Editing an antibody Fv against the lysine N-acyltransferase MbtK

This site on Kitasatospora MbtK posed a mixed chemical problem. A helix and nearby loops placed charged side chains, hydrophobic patches and exposed backbone close together, so a binder had to bury nonpolar surface without leaving polar groups unpaired. All structures and effects described here came from computation, and none was measured experimentally.

Target: MLRTGWVYERAVDGFGTVRLRPVDPVADVDLIHAWVTEPRASFWGMGELSRSQVLGIYRHLDALPTHRAHLAYRDDTPVALFHTYEPADDRISACYPVEPGDVGIHLLLGPTPGAAETGFTSVLFPELLRHALTGHSRIVGEPDARNAKVLARLERTGFSLHHEILLPATTDPEFTQAEKLARLVFFTPDKLPASS

Starting Fv: VH: QVQLVESGGGSVQPGRSLRLSCEASGFNFNFFEMHWVRQPPGKGLEWVSSIDLEGEDKAYADSVKGRFTISRDNARNSLYLQMNSLRLEDTAFYYCAKINLDITSGFAALAYWGQGTLVTVSS VL: QSVLTQPPSASGTPGQRVTISCSGSSSDFGRLYIYWYQQLPGTAPKLLIYRNTNRPSGVPDRFSGSRSGTSASLAISGLRSEDEADYYCAAADPGLKGGTVFGTGTKVTVL

The two are predicted to dock like this:
């Protein structure tokens, strides 16, 4: 099965067509490496990594049955890196009572290729959340507790901000995850903007 | 459990060649860049060479450039160092090393090392 | 040639504090993280400190790292006989992408 087909496609009036496709680690690593190593991506946790190290991480994620990495497009331009995962199979399951239908997310916006566009994320993010909720009933997020800009964005988007959680360090022999202080957040379908 | 086992060391005369091997297990070898680091007996550590996970990007210390070739066989979980035109100063324990990738802290460090294999160059 | 220079030796009695310096030859080291390795006699190196100040799981808190400019320091508080080892700082090579520079090494002796 080819991994380059669109898994989400929706025209949004006044914005363009939002599309998602799975990441192809080999084909996409140069783009992903450029994005994750920019100073603005510091909370993504890959800022010091080489291209080869980023490729290794995305090959690892691609091998996991409980994780999906996608590139989001506006028309034909890649604009965001969007991960979904099953919380029951993630270290976050030690930090809150996972419910059936929960889906975890991570989002990294790509750079603005020119003048900043007012409301860009306000249009794009709900489309990504709509995709993540296909087949799920609640989104869980774990942004770094120090990331005030993302926390404010999440609240404006309709996330419920809960208490801080300490994600435990893992000892996976291939890839480690250091301990992380995060803010537990949830999003439910009733908070999505009305369908257009 | 990550294991790295070096082999192929021995005693040779200057100008001769040796090939070192490192057999890896306990992890997905083809997800990681690999390194060779050497240590002359009683002396400090010297980085020698690295190779990316696909075997395309290679780096060498100036002291070995043009004489040593790093390679890997991902189907066999093996790392190699071909050492040509050996000199007295190449006498050392040679370690195979794997990085630890910490995706939360965003660091890469040489955290897993083999036992080393001794190369002695003497006339 | 990029170099990280350490004193060749340091010593202390049990319970004392020992400090090991690591000095970069290039101003470029100022923007690179410093790592520390411990090498017990007859063994391979073990990662002791990453990113200037952080300890991996299992490393006692009596080991601490610090950073100032192009220089770094490892401190061993409450020195014990098992700390007798060689210690190396390390960083990415500022002059060779993909390369690593190890410090010249410090032998710590417990008197």
């Amino acid at each position: 099965m080819l991994r380059t087909g669109w898994v989400y496609e929706r025209a949004v009036d006044g914005f363009g067509t939002v599309r998602l496709r799975p990441v192809d680690p080999v084909a996409d690593v140069d783009l992903i490496h450029a994005w994750v190593t920019e100073p603005r991506a510091s909370f993504w946790g890959m800022g010091e990594l080489s291209r080869s190290q980023v490729l290794g991480i995305y090959r690892h994620l691609d091998a996991l049955p409980t994780h999906r990495a996608h590139l989001a497009y506006r028309d034909d331009t890649p604009v965001a890196l969007f991960h979904t995962y099953e919380p029951a199979d993630d270290r976050i399951s030690a930090c809150y009572p996972v419910e059936p239908g929960d889906v975890g997310i991570h989002l990294l916006l790509g750079p603005t290729p020119g003048a900043a566009e007012t409301g860009f994320t306000s249009v794009l993010f709900p489309e990504l959340l709509r995709h993540a909720l296909t087949g799920h009933s609640r989104i869980v997020g774990e942004p770094d507790a120090r990331n005030a800009k993302v926390l404010a964005r999440l609240e404006r988007t309709g996330f419920s901000l809960h208490h801080e959680i300490l994600l435990p360090a893992t000892t996976d022999p291939e890839f480690t995850q250091a301990e992380k202080l995060a803010r537990l957040v949830f999003f439910t379908p009733d908070k999505l903007p009305a369908s257009s | 459990q990550v294991q790295l086992v070096e082999s192929g060391g021995g005693s040779v005369q200057p100008g001769r060649s040796l090939r070192l091997s490192c057999e890896a297990s306990g992890f997905n070898f083809n997800f990681f860049e690999m390194h060779w680091v050497r240590q002359p007996p009683g002396k400090g550590l010297e980085w020698v060479s690295s190779i990316d996970l696909e075997g395309e990007d290679k780096a060498y210390a100036d002291s070995v450039k043009g004489r040593f070739t790093i390679s890997r066989d991902n189907a066999r979980n093996s790392l190699y160092l071909q050492m040509n035109s050996l000199r007295l100063e190449d006498t050392a324990f040679y370690y195979c090393a794997k990085i630890n990738l910490d995706i939360t802290s965003g660091f890469a460090a040489l955290a897993y090392w083999g036992q080393g294999t001794l190369v002695t160059v003497s006339s | 040639q990029s170099v990280l220079t350490q004193p060749p030796s340091a010593s202390g009695t049990p319970g004392q504090r020992v400090t090991i310096s690591c000095s970069g030859s290039s101003s470029d080291f100022g923007r690179l993280y410093i790592y520390w390795y411990q090498q017990l006699p007859g063994t391979a190196p073990k990662l002791l400190i990453y990113r200037n100040t952080n300890r991996p799981s299992g490393v006692p808190d009596r080991f601490s790292g610090s950073r100032s400019g192009t220089s770094a320091s490892l401190a061993i508080s409450g020195l014990r006989s098992e700390d007798e080892a060689d210690y190396y700082c390390a960083a990415a090579d500022p002059g060779l992408k993909g390369g690593t520079v190890f410090g010249t090494g410090t032998k710590v002796t417990v008197l």

HC and LC mark the antibody's heavy and light chains, and residues without either label belong to the target. Numbering is sequential along each chain. The starting Fv served as the first lead.

1. The first candidate combined HC D102L and HC I103W in CDR-H3. HC D102 had hydrogen-bonded to T176 and the A178 backbone, while HC I103 had packed against I57 and Q177 and paired backbones with T176. The result was a large predicted loss, and both edits were dropped. No reliable binding mode emerged, so lost hydrogen bonds and excess bulk remained only possible causes.

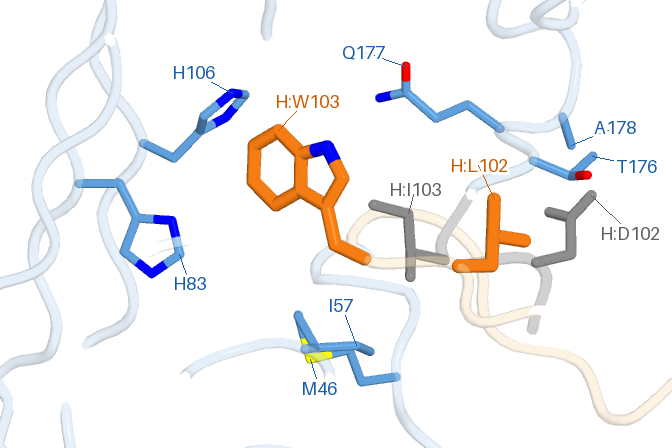
HC I103W and HC D102L near I57, T176, Q177 and A178, with old side chains gray, new ones orange and target residues blue. The close-ups each come from a single predicted structure, whose polar contacts are dashed; the text counts only contacts that most of the models share.

2. HC N28Y replaced a hydrogen-bond partner of E174, and HC G106V replaced a glycine whose backbone bonded to that of G45. Predicted binding was sharply reduced, leaving the lead as it was. The complex could not be modelled with confidence. Valine may have been unable to adopt the glycine's conformation, though the tyrosine could equally have been responsible.

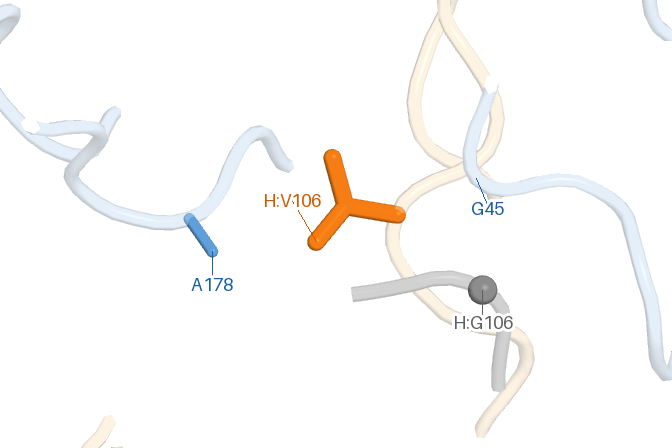
HC G106V beside G45 and A178.

3. HC N100Q lengthened a side chain that hydrogen-bonded to T176, and LC L32S changed one with no stable target contact. The pair gave a predicted gain and was carried forward. Glutamine kept the bond and added packing on T176, while HC F27 picked up E174. The extra methylene plausibly improved the fit, although the serine, still out of contact, may have helped indirectly.

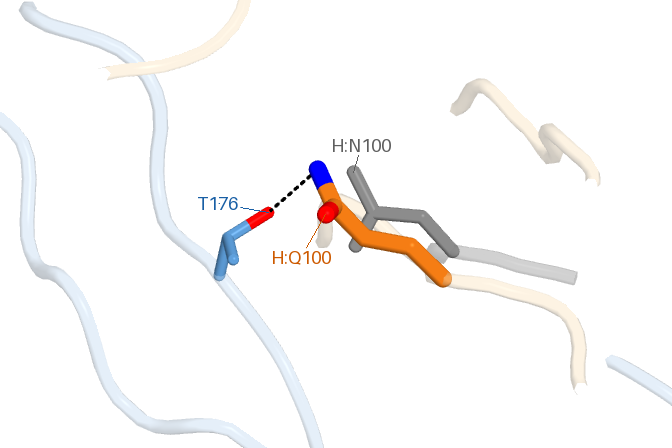
HC N100Q beside T176.

4. HC L53V shortened a CDR-H2 residue resting on S52, L55 and R59, alongside HC Y112R at a position that only grazed P173. Predicted binding improved, making this the current lead. Valine still packed on L55, and its backbone now bonded to S52. HC E54 switched its salt bridge from R59 to R51, while HC R112 remained peripheral. The smaller side chain may have let CDR-H2 settle differently against the helix.

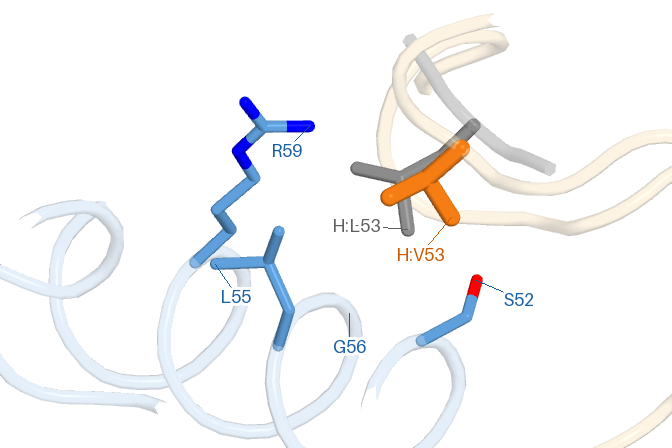
HC L53V with S52, L55, G56 and R59.

5. HC I103F was paired with LC T100V. In the current lead, the isoleucine packed on F175 and paired backbones with T176, and the threonine had no lasting contact. The edits were predicted to impair binding and were not kept. The ring reached M46, I57 and Q177, but hydrogen bonds from HC E33 to Q53 and from HC T104 to R91 disappeared, perhaps outweighing the new packing.

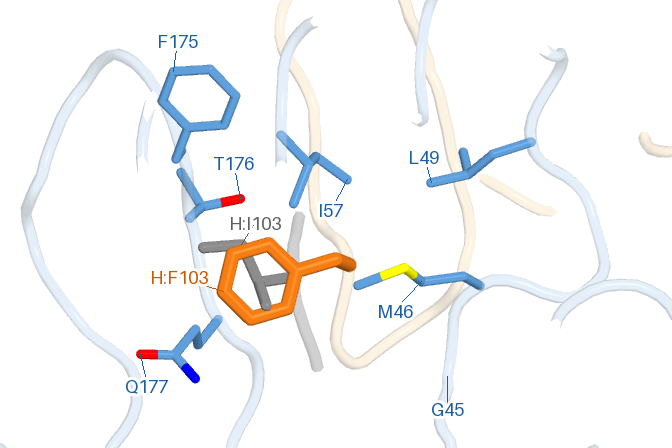
HC I103F among M46, I57, F175 and Q177.

6. HC I103F came next with HC F32Y, which added a hydroxyl to a ring lying against E174 and F175. This was predicted to be severely damaging, so the current lead stood. Tyrosine bonded to the E174 backbone but left F175, and HC F103 reached as far as L61 and H83. HC D102 lost its bond to A178, suggesting that the added contacts came at the expense of the loop's seating.

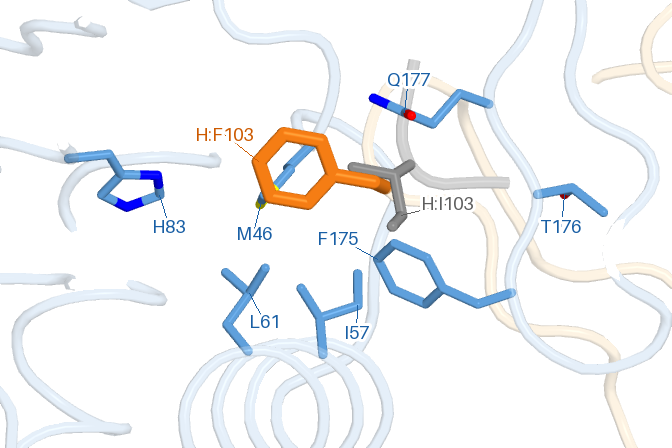
HC I103F among M46, I57, L61, H83 and F175.

7. Here HC I103F accompanied HC E33Q, which neutralized a hydrogen-bond partner of Q53. A large predicted loss followed, and neither edit was retained. Glutamine merely brushed S50, S52 and Q53, while HC F103 packed on I57, H60, F175 and Q177. Losing a polar anchor on the helix may have contributed.

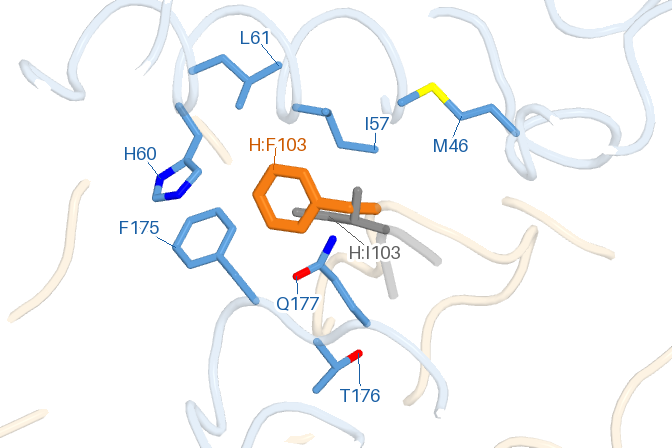
HC I103F with I57, H60, F175 and Q177.

8. HC F31N, again with HC I103F, removed a ring that covered R59, H60 and F175. Predicted binding was reduced, and the candidate was set aside. Asparagine packed only on G56, probably too little to replace that broad contact, although HC F103, against I57, F175 and Q177, could have shared the blame.

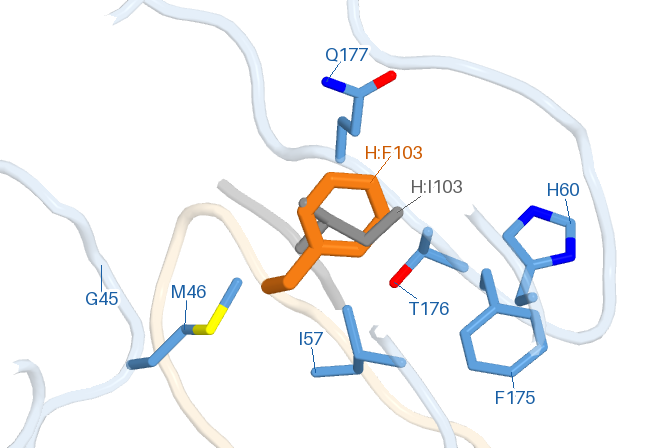
HC I103F near I57, F175, T176 and Q177.

9. HC D102S shortened the aspartate that gripped T176 through A178, and HC A108F enlarged a residue just within reach of L49 and Q53. The outcome was a predicted loss, so the current lead remained. The new ring packed on Q53, but serine made no hydrogen bond, and HC T104 lost R91, A178 and K180. The aspartate may have been helping to position its neighbor.

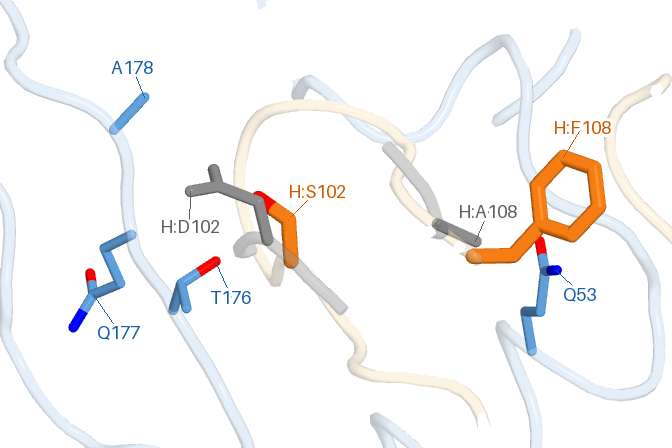
HC D102S and HC A108F with Q53, T176, Q177 and A178.

10. This candidate carried HC N30K, HC D52N, HC F107Y and LC P94E. HC N30 had bonded through its backbone to R59, HC D52 had skimmed S52, HC F107 had skimmed L49 and T176, and LC P94 had packed on E48. The set was predicted to impair binding heavily and was discarded. No dependable complex was obtained, leaving repulsion between the new glutamate and E48 as one conjecture.

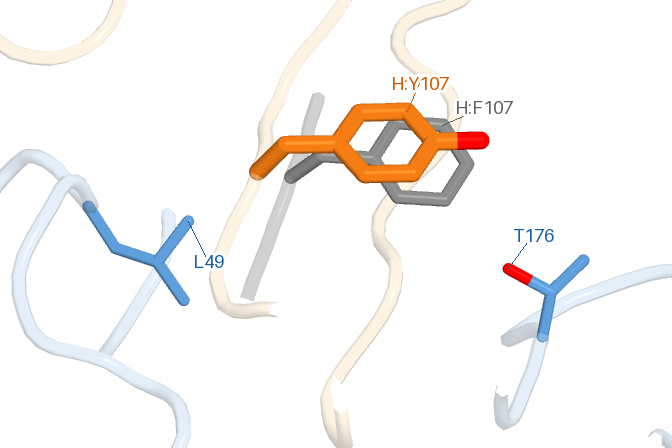
HC F107Y near L49 and T176.

11. HC F31H and HC I103L changed the residues on R59, H60 and F175, while HC I99L and LC L96S changed two that lightly touched Q53. Predicted binding fell, and none was adopted. Histidine kept R59 and H60 and bonded to E174, HC L99 packed on Q53, and HC L103 added I57. LC S96 made no stable contact. Light-chain packing on T171 and E48 was lost, but the contacts offered no clear explanation.

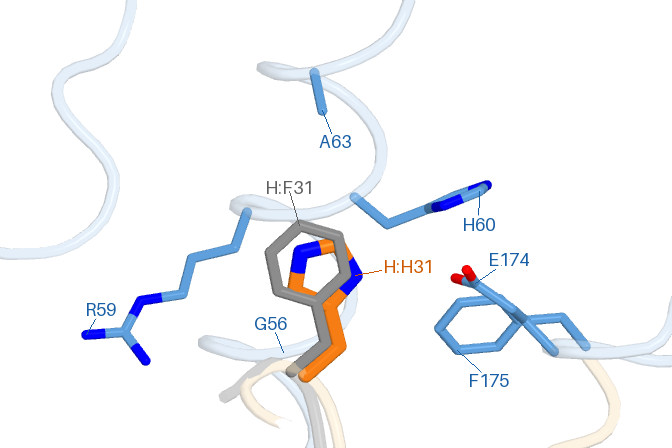
HC F31H with G56, R59, H60 and E174.

12. HC T104I was combined with HC F107Y, LC Y50F and LC P94I. The threonine had hydrogen-bonded to R91 and the A178 backbone, HC F107 had grazed L49 and T176, LC Y50 had no stable contact, and LC P94 had rested on E48. The predicted loss was large, and the current lead stayed. HC Y107 bonded to T176, but HC I104 retained only packing on Q177, and LC I94, LC Y33 and LC R51 all lost E48. Stripping polar contacts from two regions probably hurt.

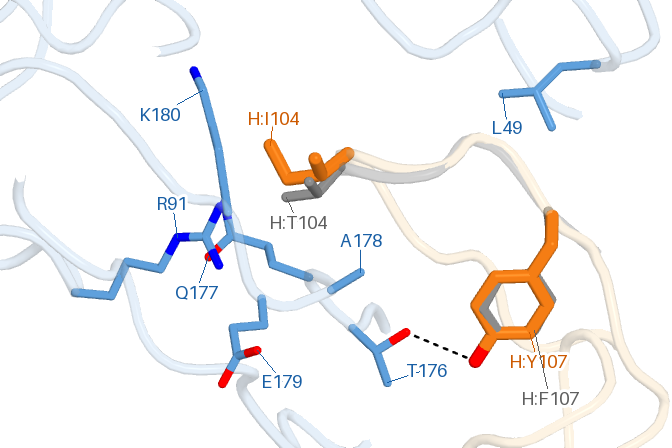
HC T104I and HC F107Y with L49, R91, T176, Q177 and A178.

13. HC F32Y and HC I103F, at the two positions flanking F175, were joined by HC T104N, at the partner of R91 and A178, and HC A108S, at the edge of L49 and Q53. The combination was predicted to be advantageous and became the current lead. The Fv shifted, with HC F103 packing on M46, I57, F175 and Q177 and HC N104 bonding to the backbones of G45 and A178. HC K98 gained a salt bridge to E174, whereas HC Y32 and HC S108 made little or no contact. Since the first two edits alone had given a large predicted loss in candidate 6, the asparagine, the serine or both apparently allowed an arrangement that accommodated them.

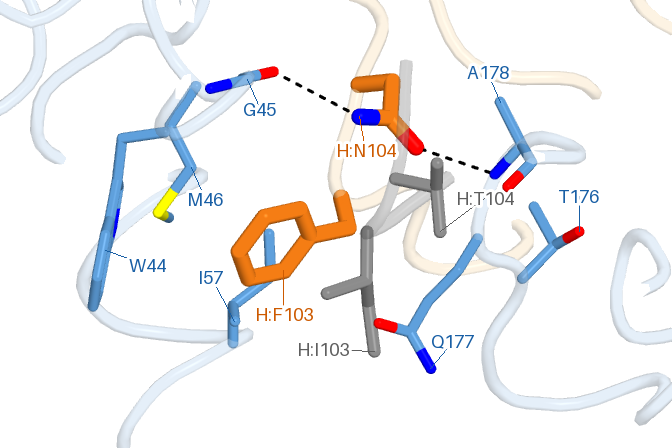
HC I103F and HC T104N with G45, M46, I57, Q177 and A178.

14. The edits were HC F31L, HC Y32K, LC Y50R and LC P56N. HC F31 had covered R59, H60 and A63, and LC Y50 now hydrogen-bonded to T170 and T176. HC Y32 and LC P56 had only brushed E174 and T171, respectively. Predicted binding dropped steeply, and all four were rejected. Without a trustworthy model, removal of the two well-engaged rings was a plausible but unconfirmed cause.

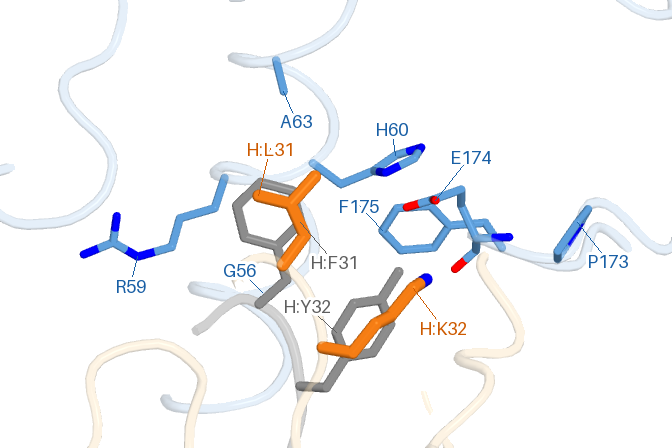
HC F31L and HC Y32K near R59, H60, A63 and E174.

15. HC Y32H altered a marginal contact with E174, HC L101I and HC F103M replaced residues packed around I57 and F175, and HC N104T replaced the link between G45 and A178. Predicted binding was essentially unchanged, and the current lead was retained. The Fv shifted again. Histidine bonded to E174, isoleucine reached L49 and Q53, methionine packed on I57, H60, F175 and Q177, and threonine regained R91. These contacts seemingly balanced losses such as the HC K98 salt bridge.

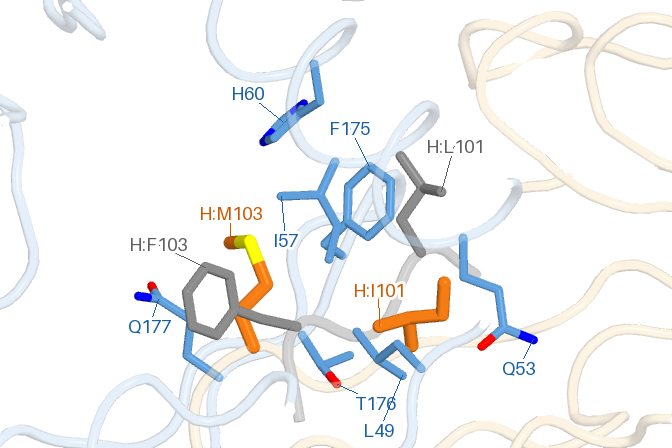
HC F103M and HC L101I with L49, Q53, I57, H60 and F175.

Candidate 13 was the best overall, with a confidently modelled interface and a large predicted gain over the start. It carried HC F32Y, HC L53V, HC N100Q, HC I103F, HC T104N, HC A108S, HC Y112R and LC L32S.

Final Fv: VH: QVQLVESGGGSVQPGRSLRLSCEASGFNFNFYEMHWVRQPPGKGLEWVSSIDVEGEDKAYADSVKGRFTISRDNARNSLYLQMNSLRLEDTAFYYCAKIQLDFNSGFSALARWGQGTLVTVSS VL: QSVLTQPPSASGTPGQRVTISCSGSSSDFGRSYIYWYQQLPGTAPKLLIYRNTNRPSGVPDRFSGSRSGTSASLAISGLRSEDEADYYCAAADPGLKGGTVFGTGTKVTVL

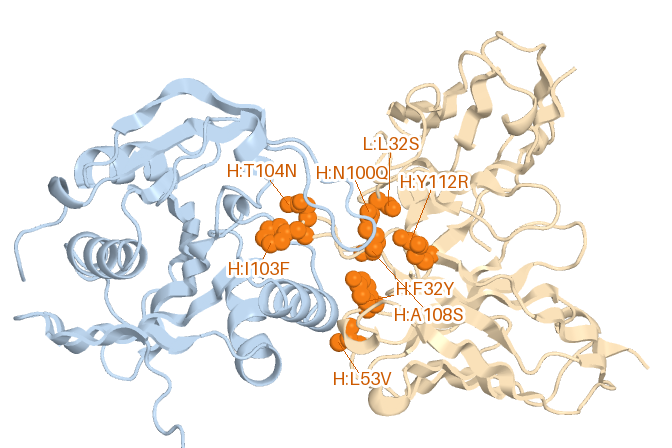
The final complex, with the target pale blue, the binder pale orange and side chains that differ from the start as orange spheres.

The predictions favored a CDR-H3 that paired its backbone with T176 through HC 101 and HC 103, with hydrophobic side chains at both positions packing around I57 and F175. Around that core they favored glutamine at HC 100, aspartate at HC 102, and asparagine or threonine at HC 104 to bond with the A178 backbone. Phenylalanine at HC 103 appeared in a predicted gain only alongside HC N104 and HC S108. On the helix, the preferred set was phenylalanine at HC 31 against R59 and H60, valine at HC 53 against L55, and glutamates at HC 33 and HC 54 as polar anchors. In the final model, HC K98 paired with E174 and LC Y50 with T170 and T176.

Because edits always came in groups, these preferences remained inferences. The predictions disfavored candidates that put nonpolar residues at HC 102 or HC 104, replaced HC F31 or HC G106, or added bulk at HC 103 while giving up neighboring hydrogen bonds without replacement.